Shaping a nanobody against a Dabb family protein

A tyrosine on a beta strand, lying beside a short helical stretch, is the landmark of this binding site. It belongs to the target, a Dabb family protein from an unclassified Oceanispirochaeta, and the binder is a nanobody of 122 residues. All structures here are models, and every gain or loss in binding is a computed prediction that no measurement has checked.

Target sequence, possibly one domain of the protein: MVRHIVLFSFNYPLDSNEVQELNSNFDKLPSLIPEVVKYAAGSNMSPENLEKGYQMCYVLDFKDAKDRDTYLVHPHHKAFVESAKPVLKDVLVFDFVPGEV

Starting nanobody: QVQLVESGGGLVQAGGSLRLSCAASGSDFSILYSGWYRQAPGKQRELVAVIDNDGVADYADSVEGRSTISSDNAKNTVYLQLSSLKPEDTAVYYCNAVVRFYARPGAREGYWGQGTQVTVSS

Predicted complex (target, then binder):
Amino acid sequence: MVRHIVLFSFNYPLDSNEVQELNSNFDKLPSLIPEVVKYAAGSNMSPENLEKGYQMCYVLDFKDAKDRDTYLVHPHHKAFVESAKPVLKDVLVFDFVPGEV
Amino acid sequence: QVQLVESGGGLVQAGGSLRLSCAASGSDFSILYSGWYRQAPGKQRELVAVIDNDGVADYADSVEGRSTISSDNAKNTVYLQLSSLKPEDTAVYYCNAVVRFYARPGAREGYWGQGTQVTVSS
């Protein structure tokens, strides 16, 4: 299992049409790319004020690193990245192998 | 949370039809996007069809013209109608859905069903 964590900071407010459209496009990826085995996302609710300007978190799980790499080069993912570029101020990505719960 | 349960699979003769159902159960959610996948023995899992919350569908080439995806938002159920079935359509069919939660702003999650077997005899 590989867990892929993505944090986005936007050039627009979280409730803007631009961010809503980006999230709509992101939400299609788990249905369009079968390598995605789990998907969860949400806005920051931490009270610590340590989010560093990041506003949305997206968590994707893959069976292994090969499937994660297939996702990263998938045409649907590339199209998403192109559409997201003008909306994104900053991106943080962190991948790790989670333990069993 | 949300659970997806597929039904409607079974044994059918070539040229026949089946309607698969994917019922989403749980509370306080709506479906944003959903789709059907299939996996035949010895093959990779492949996309069959997807549908968005406006009812706009897209289909894999292998099933275009022989399948219809639809949704019933009141029942939180997604359907796949398969017709003119061929032995190569034999596979386990899985549904997938991304949902939004009303009580958790910005929250969305993806879910998979357990699968339903479709077997097409010649």

Numbering is sequential along each chain and follows no antibody scheme. The target's tyrosine is Y39, on the strand running through A40, A41 and G42 to S43, and the helical stretch carries D27, K28, P30, S31 and L32. The nanobody lays CDR3 along the strand, while CDR1, CDR2 and some framework residues meet the helix and the loop after it. Each mutant alters the nanobody and is compared with the parent, the best design so far.

What does R108->Y do in CDR3? It comes out far behind in the prediction. The arginine forms a salt bridge with the target's D27, rests against N23, Y39 and A41, and makes a backbone hydrogen bond with A41. The mutant cannot be placed reliably on the target, perhaps because tyrosine offers neither the charge nor the flexible reach.

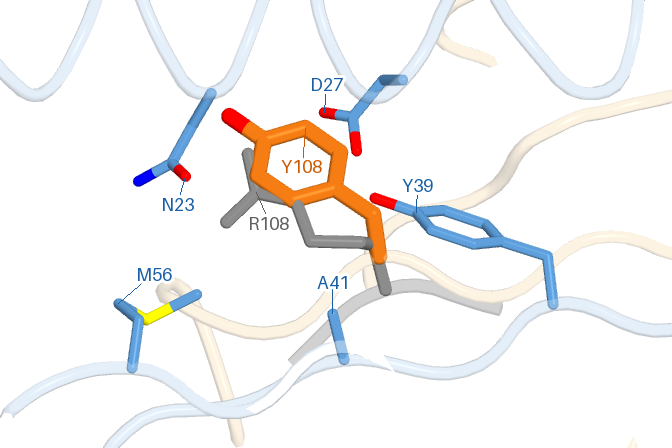
R108->Y laid onto the parent's pose near target N23, D27, Y39 and A41, with the old side chain gray, the new one orange and target residues blue. These views use one predicted model apiece and draw its polar contacts as dashes; the text goes by what most predictions agree on, which may be fewer bonds.

How does its neighbor respond to A107->W? Predicted affinity is lower. Alanine only grazes the target's A41 and G42, whereas tryptophan lies against A40 and A41. The added contact brings no advantage, possibly because the loop must adjust to hold so large a ring.

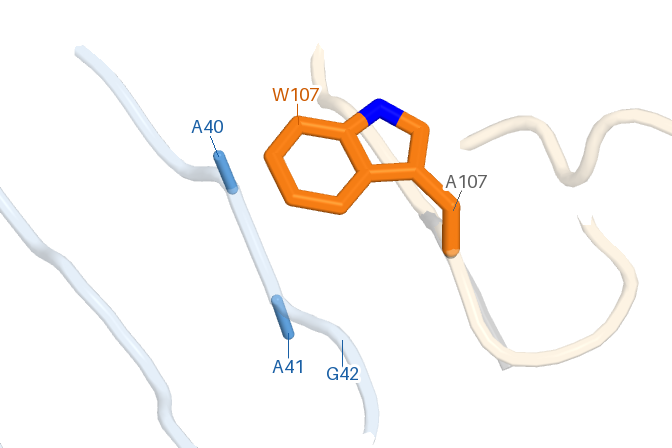
A107->W beside target A40, A41 and G42.

What about V98->Y, earlier in CDR3? This is predicted to be strongly deleterious. Valine nestles among the target's D27, P30 and Y39, and with tyrosine no dependable binding arrangement emerges. A space suited to a compact branched side chain may be too tight for a phenol ring.

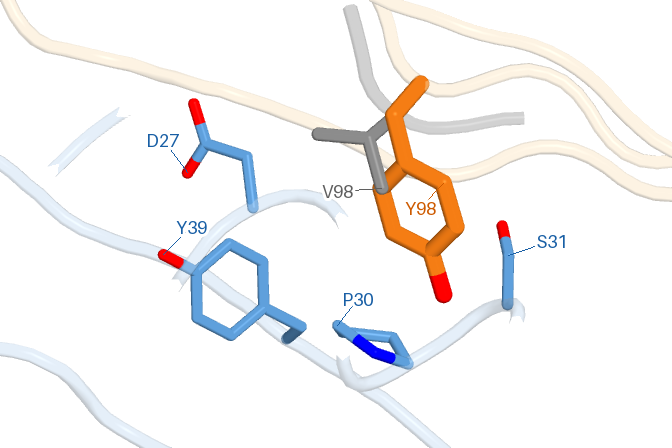
V98->Y among target D27, P30, S31 and Y39.

How does R108->Q fare? It scores far below the parent, and the model fails to settle on a complex. Glutamine is polar and flexible, but it is shorter than arginine and cannot form a salt bridge with the target's D27.

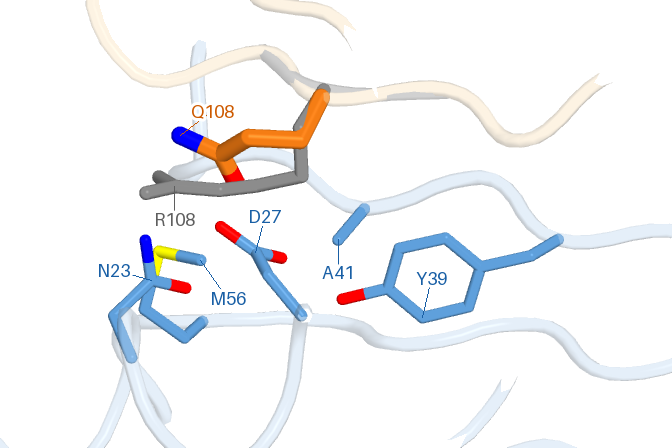
R108->Q near target N23, D27, Y39 and A41.

What follows from A107->L? It is expected to reduce affinity. Leucine brushes the target's A41 and G42 just as lightly as alanine, while the nanobody's R108 loses its packing against Y39. Both larger residues tried here fall behind, suggesting that this position is best left small.

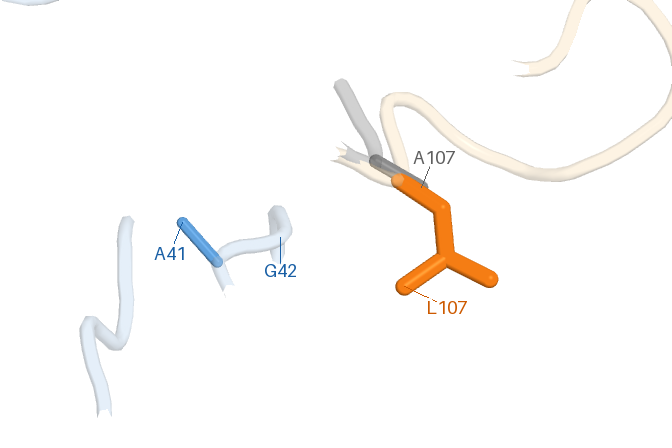
A107->L beside target A41 and G42.

In CDR1, what is the effect of S34->Q? The mutant comes out behind in the prediction. Serine and glutamine both make only glancing contact with the target's S31, so the contacts leave the loss unexplained.

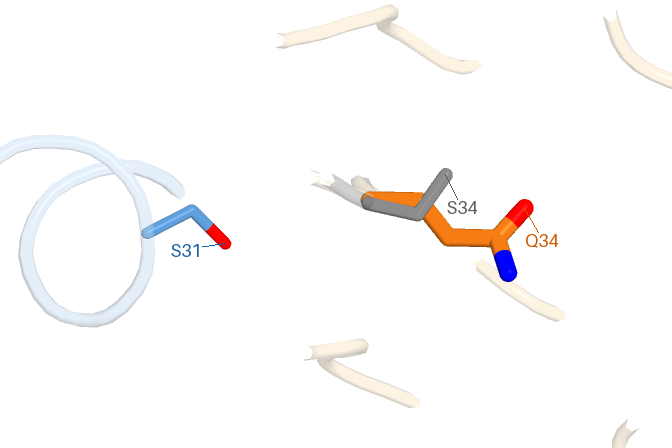
S34->Q next to target S31.

Where does R108->K land? Predicted affinity falls, though less steeply than with tyrosine or glutamine. Lysine keeps the salt bridge to the target's D27 and the backbone bond to A41, but gives up the packing on N23, Y39 and A41. Positive charge seems to hold the arrangement together, with arginine's broad, flat guanidinium group adding a better fit.

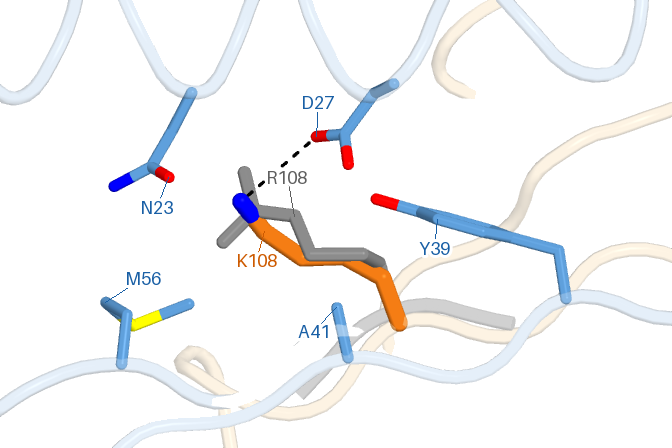
R108->K near target N23, D27, Y39 and A41.

What happens with G106->Y in CDR3? It scores above the parent and is carried forward. Glycine merely skims the target's A41, G42, S43 and M56, whereas tyrosine settles against L14 and S43. The ring probably helps by covering nonpolar surface that glycine, lacking a side chain, cannot reach.

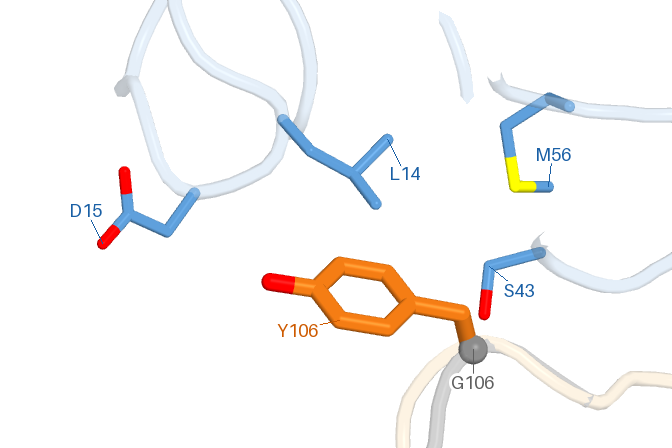
G106->Y near target L14, D15, S43 and M56.

And Y106->K at the same position? This change is predicted to be deleterious. Lysine still lies against the target's L14 and S43. Elsewhere, the nanobody's N96 gains a hydrogen bond to the P30 backbone and its R108 loses contact with N23. A charged, flexible chain may be a poorer partner for leucine than a ring is.

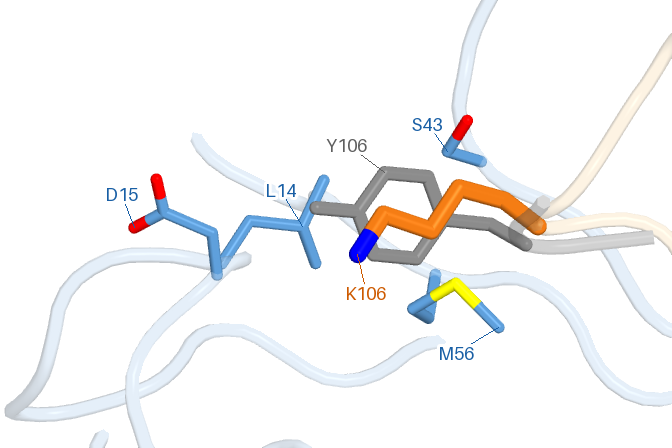
Y106->K near target L14, D15, S43 and M56.

What comes of Y33->F in CDR1? It is predicted to be neutral, so tyrosine stays. Tyrosine leans on the target's K28, and phenylalanine touches S31 and L32 as well. The hydroxyl appears dispensable, and the wider contact yields no clear return.

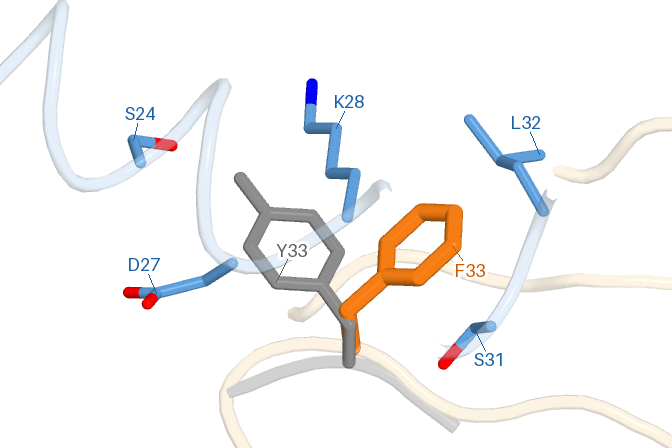
Y33->F near target K28, S31 and L32.

How does N96->D, at the base of CDR3, compare? Predicted affinity is higher, and this mutant becomes the parent. Like asparagine, aspartate packs against the target's S31 and hydrogen bonds to it. The framework contacts shift: W112 gains packing on the target's P30, V36 and K38, while the nanobody's Y37 loses a bond to the L32 backbone. A carboxylate may accept the serine's hydrogen bond more strongly, although the framework shift could also contribute.

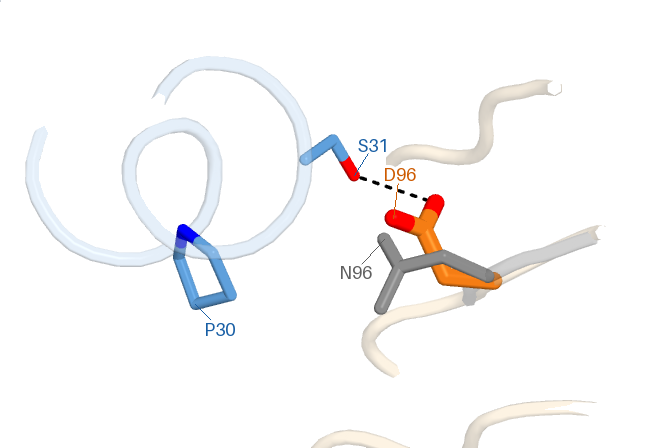
N96->D beside target P30 and S31.

What does S34->A do? It scores about level with the parent and is not kept. Alanine, like serine, hardly meets the target's S31. Set beside the glutamine result, this suggests that small size matters more here than a hydroxyl.

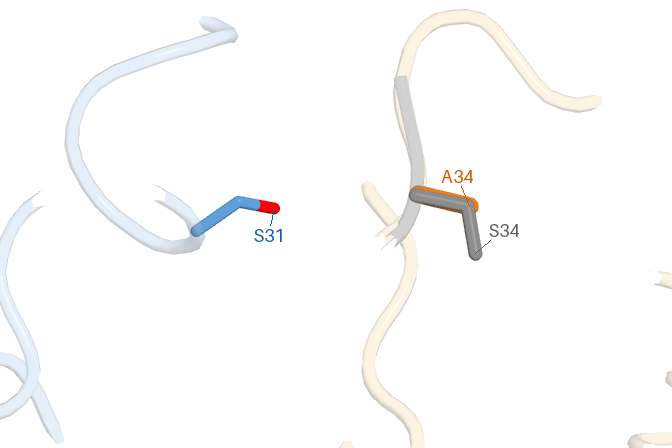
S34->A next to target S31.

What is the result of Y106->F? Predicted affinity is essentially unchanged, and tyrosine remains. Phenylalanine preserves the packing on the target's L14 and S43 and also reaches D15. The benefit at this position therefore seems independent of the hydroxyl.

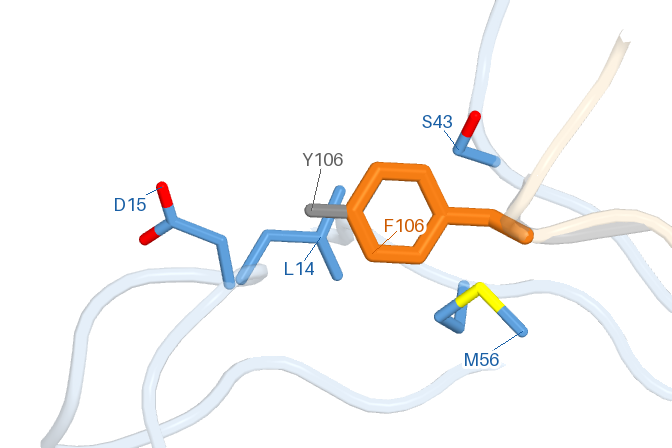
Y106->F near target L14, D15, S43 and M56.

What about R104->L, also in CDR3? The prediction puts it even with the parent, which stands. Arginine only brushes the target's M45, and leucine makes no consistent contact. This side chain probably lies outside the working interface.

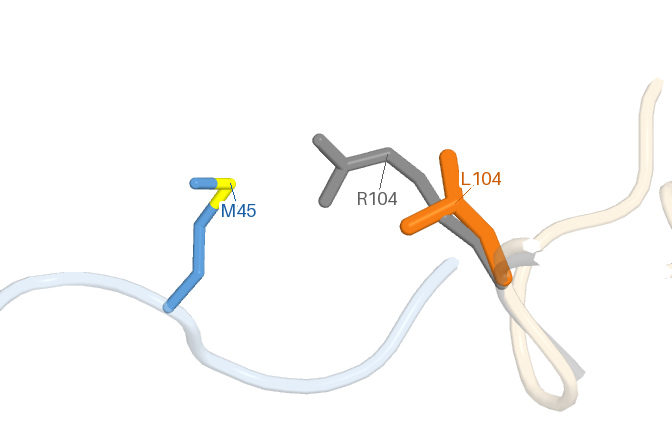
R104->L near target M45.

How does R108->M turn out? It is expected to reduce affinity sharply, and no trustworthy placement is found. Methionine mimics arginine's long nonpolar stem but has no charge to offer the target's D27. Every uncharged replacement tried here behaves this way, which points to the salt bridge as an anchor.

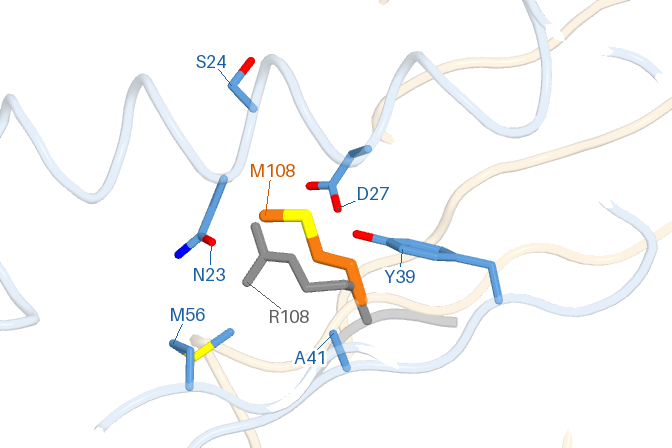
R108->M laid onto the parent's pose near target N23, D27, Y39 and A41.

What does G110->F do near the end of CDR3? It is predicted to be beneficial and joins the parent. Glycine contributes only a backbone hydrogen bond to the target's Y39. Phenylalanine keeps that bond and adds packing on P30 and Y39, while the nanobody's W112 loses its packing on P30, V36 and K38. Proline and tyrosine are good partners for an aromatic ring, so the new contacts plausibly outweigh those lost.

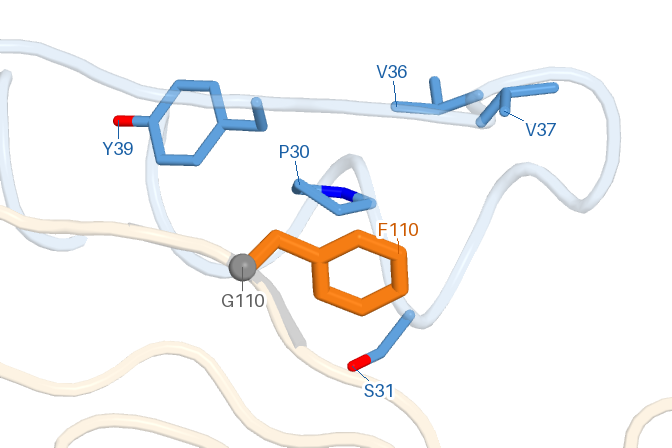
G110->F near target P30, V36, V37 and Y39.

In CDR2, how does V50->L perform? It scores below the parent. Both residues rest on the target's L32, but in the mutant the nanobody's V98 loses contact with P30. The longer side chain may nudge the helix away from its best seating.

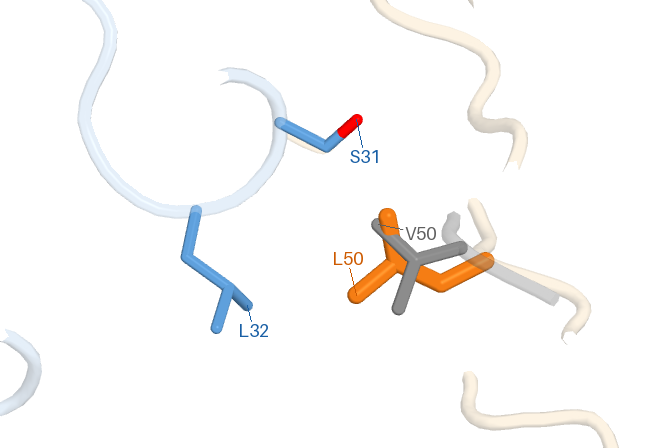
V50->L beside target S31 and L32.

What is the effect of Y106->L? It is predicted to be neutral, and the parent is retained. Leucine covers the target's L14 and S43 and extends to M56. Since tyrosine, phenylalanine and leucine perform alike while glycine and lysine trail, hydrophobic bulk seems to count for more than aromaticity.

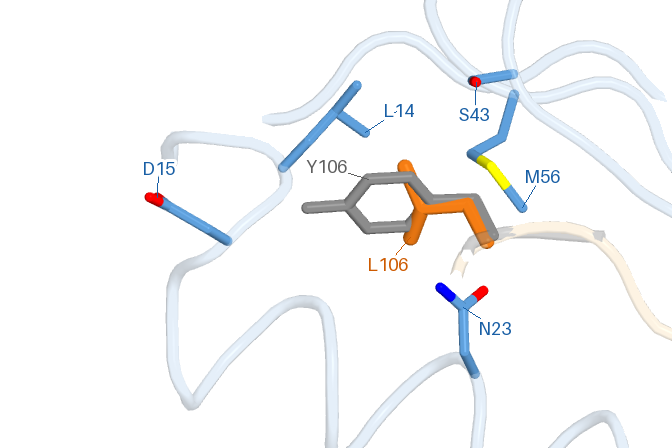
Y106->L near target L14, S43 and M56.

The best design overall is N96->D/G106->Y/G110->F. Its predicted affinity is far higher than that of the starting nanobody, and its interface is modelled with confidence.

Final nanobody: QVQLVESGGGLVQAGGSLRLSCAASGSDFSILYSGWYRQAPGKQRELVAVIDNDGVADYADSVEGRSTISSDNAKNTVYLQLSSLKPEDTAVYYCDAVVRFYARPYAREFYWGQGTQVTVSS

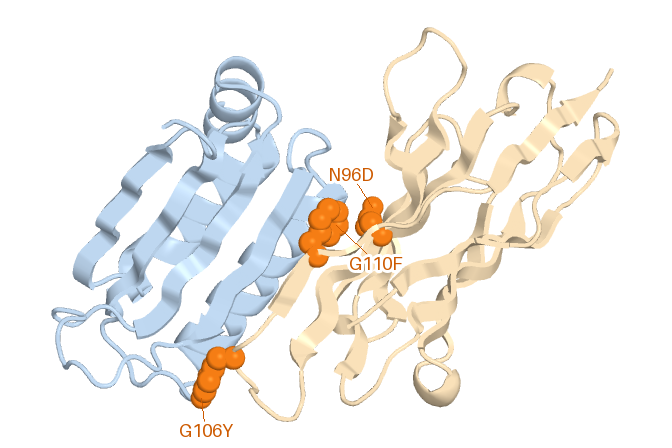
The final complex, with the target pale blue, the nanobody pale orange and the side chains that differ from the start as orange spheres.

For this target, the predictions favor a CDR3 that pairs with the strand through backbone hydrogen bonds, from nanobody positions 108 and 110 to the target's A41 and Y39. They favor arginine at 108 to meet D27, a compact valine at 98 among D27, P30 and Y39, and aspartate at 96 to bond with S31. Hydrophobic bulk is predicted to help at 106, where tyrosine, phenylalanine or leucine covers L14 and S43, and at 110, where phenylalanine meets P30 and Y39. On the helix side, either aromatic tried at 33 suits K28 and valine at 50 suits L32, while the framework's Y37 and W112 add hydrogen bonds to the target's backbone.

The predictions argue most strongly against removing the charge at 108 or putting tyrosine at 98. They also disfavor lysine at 106 or 108 and the larger side chains tried at 34, 50 and 107.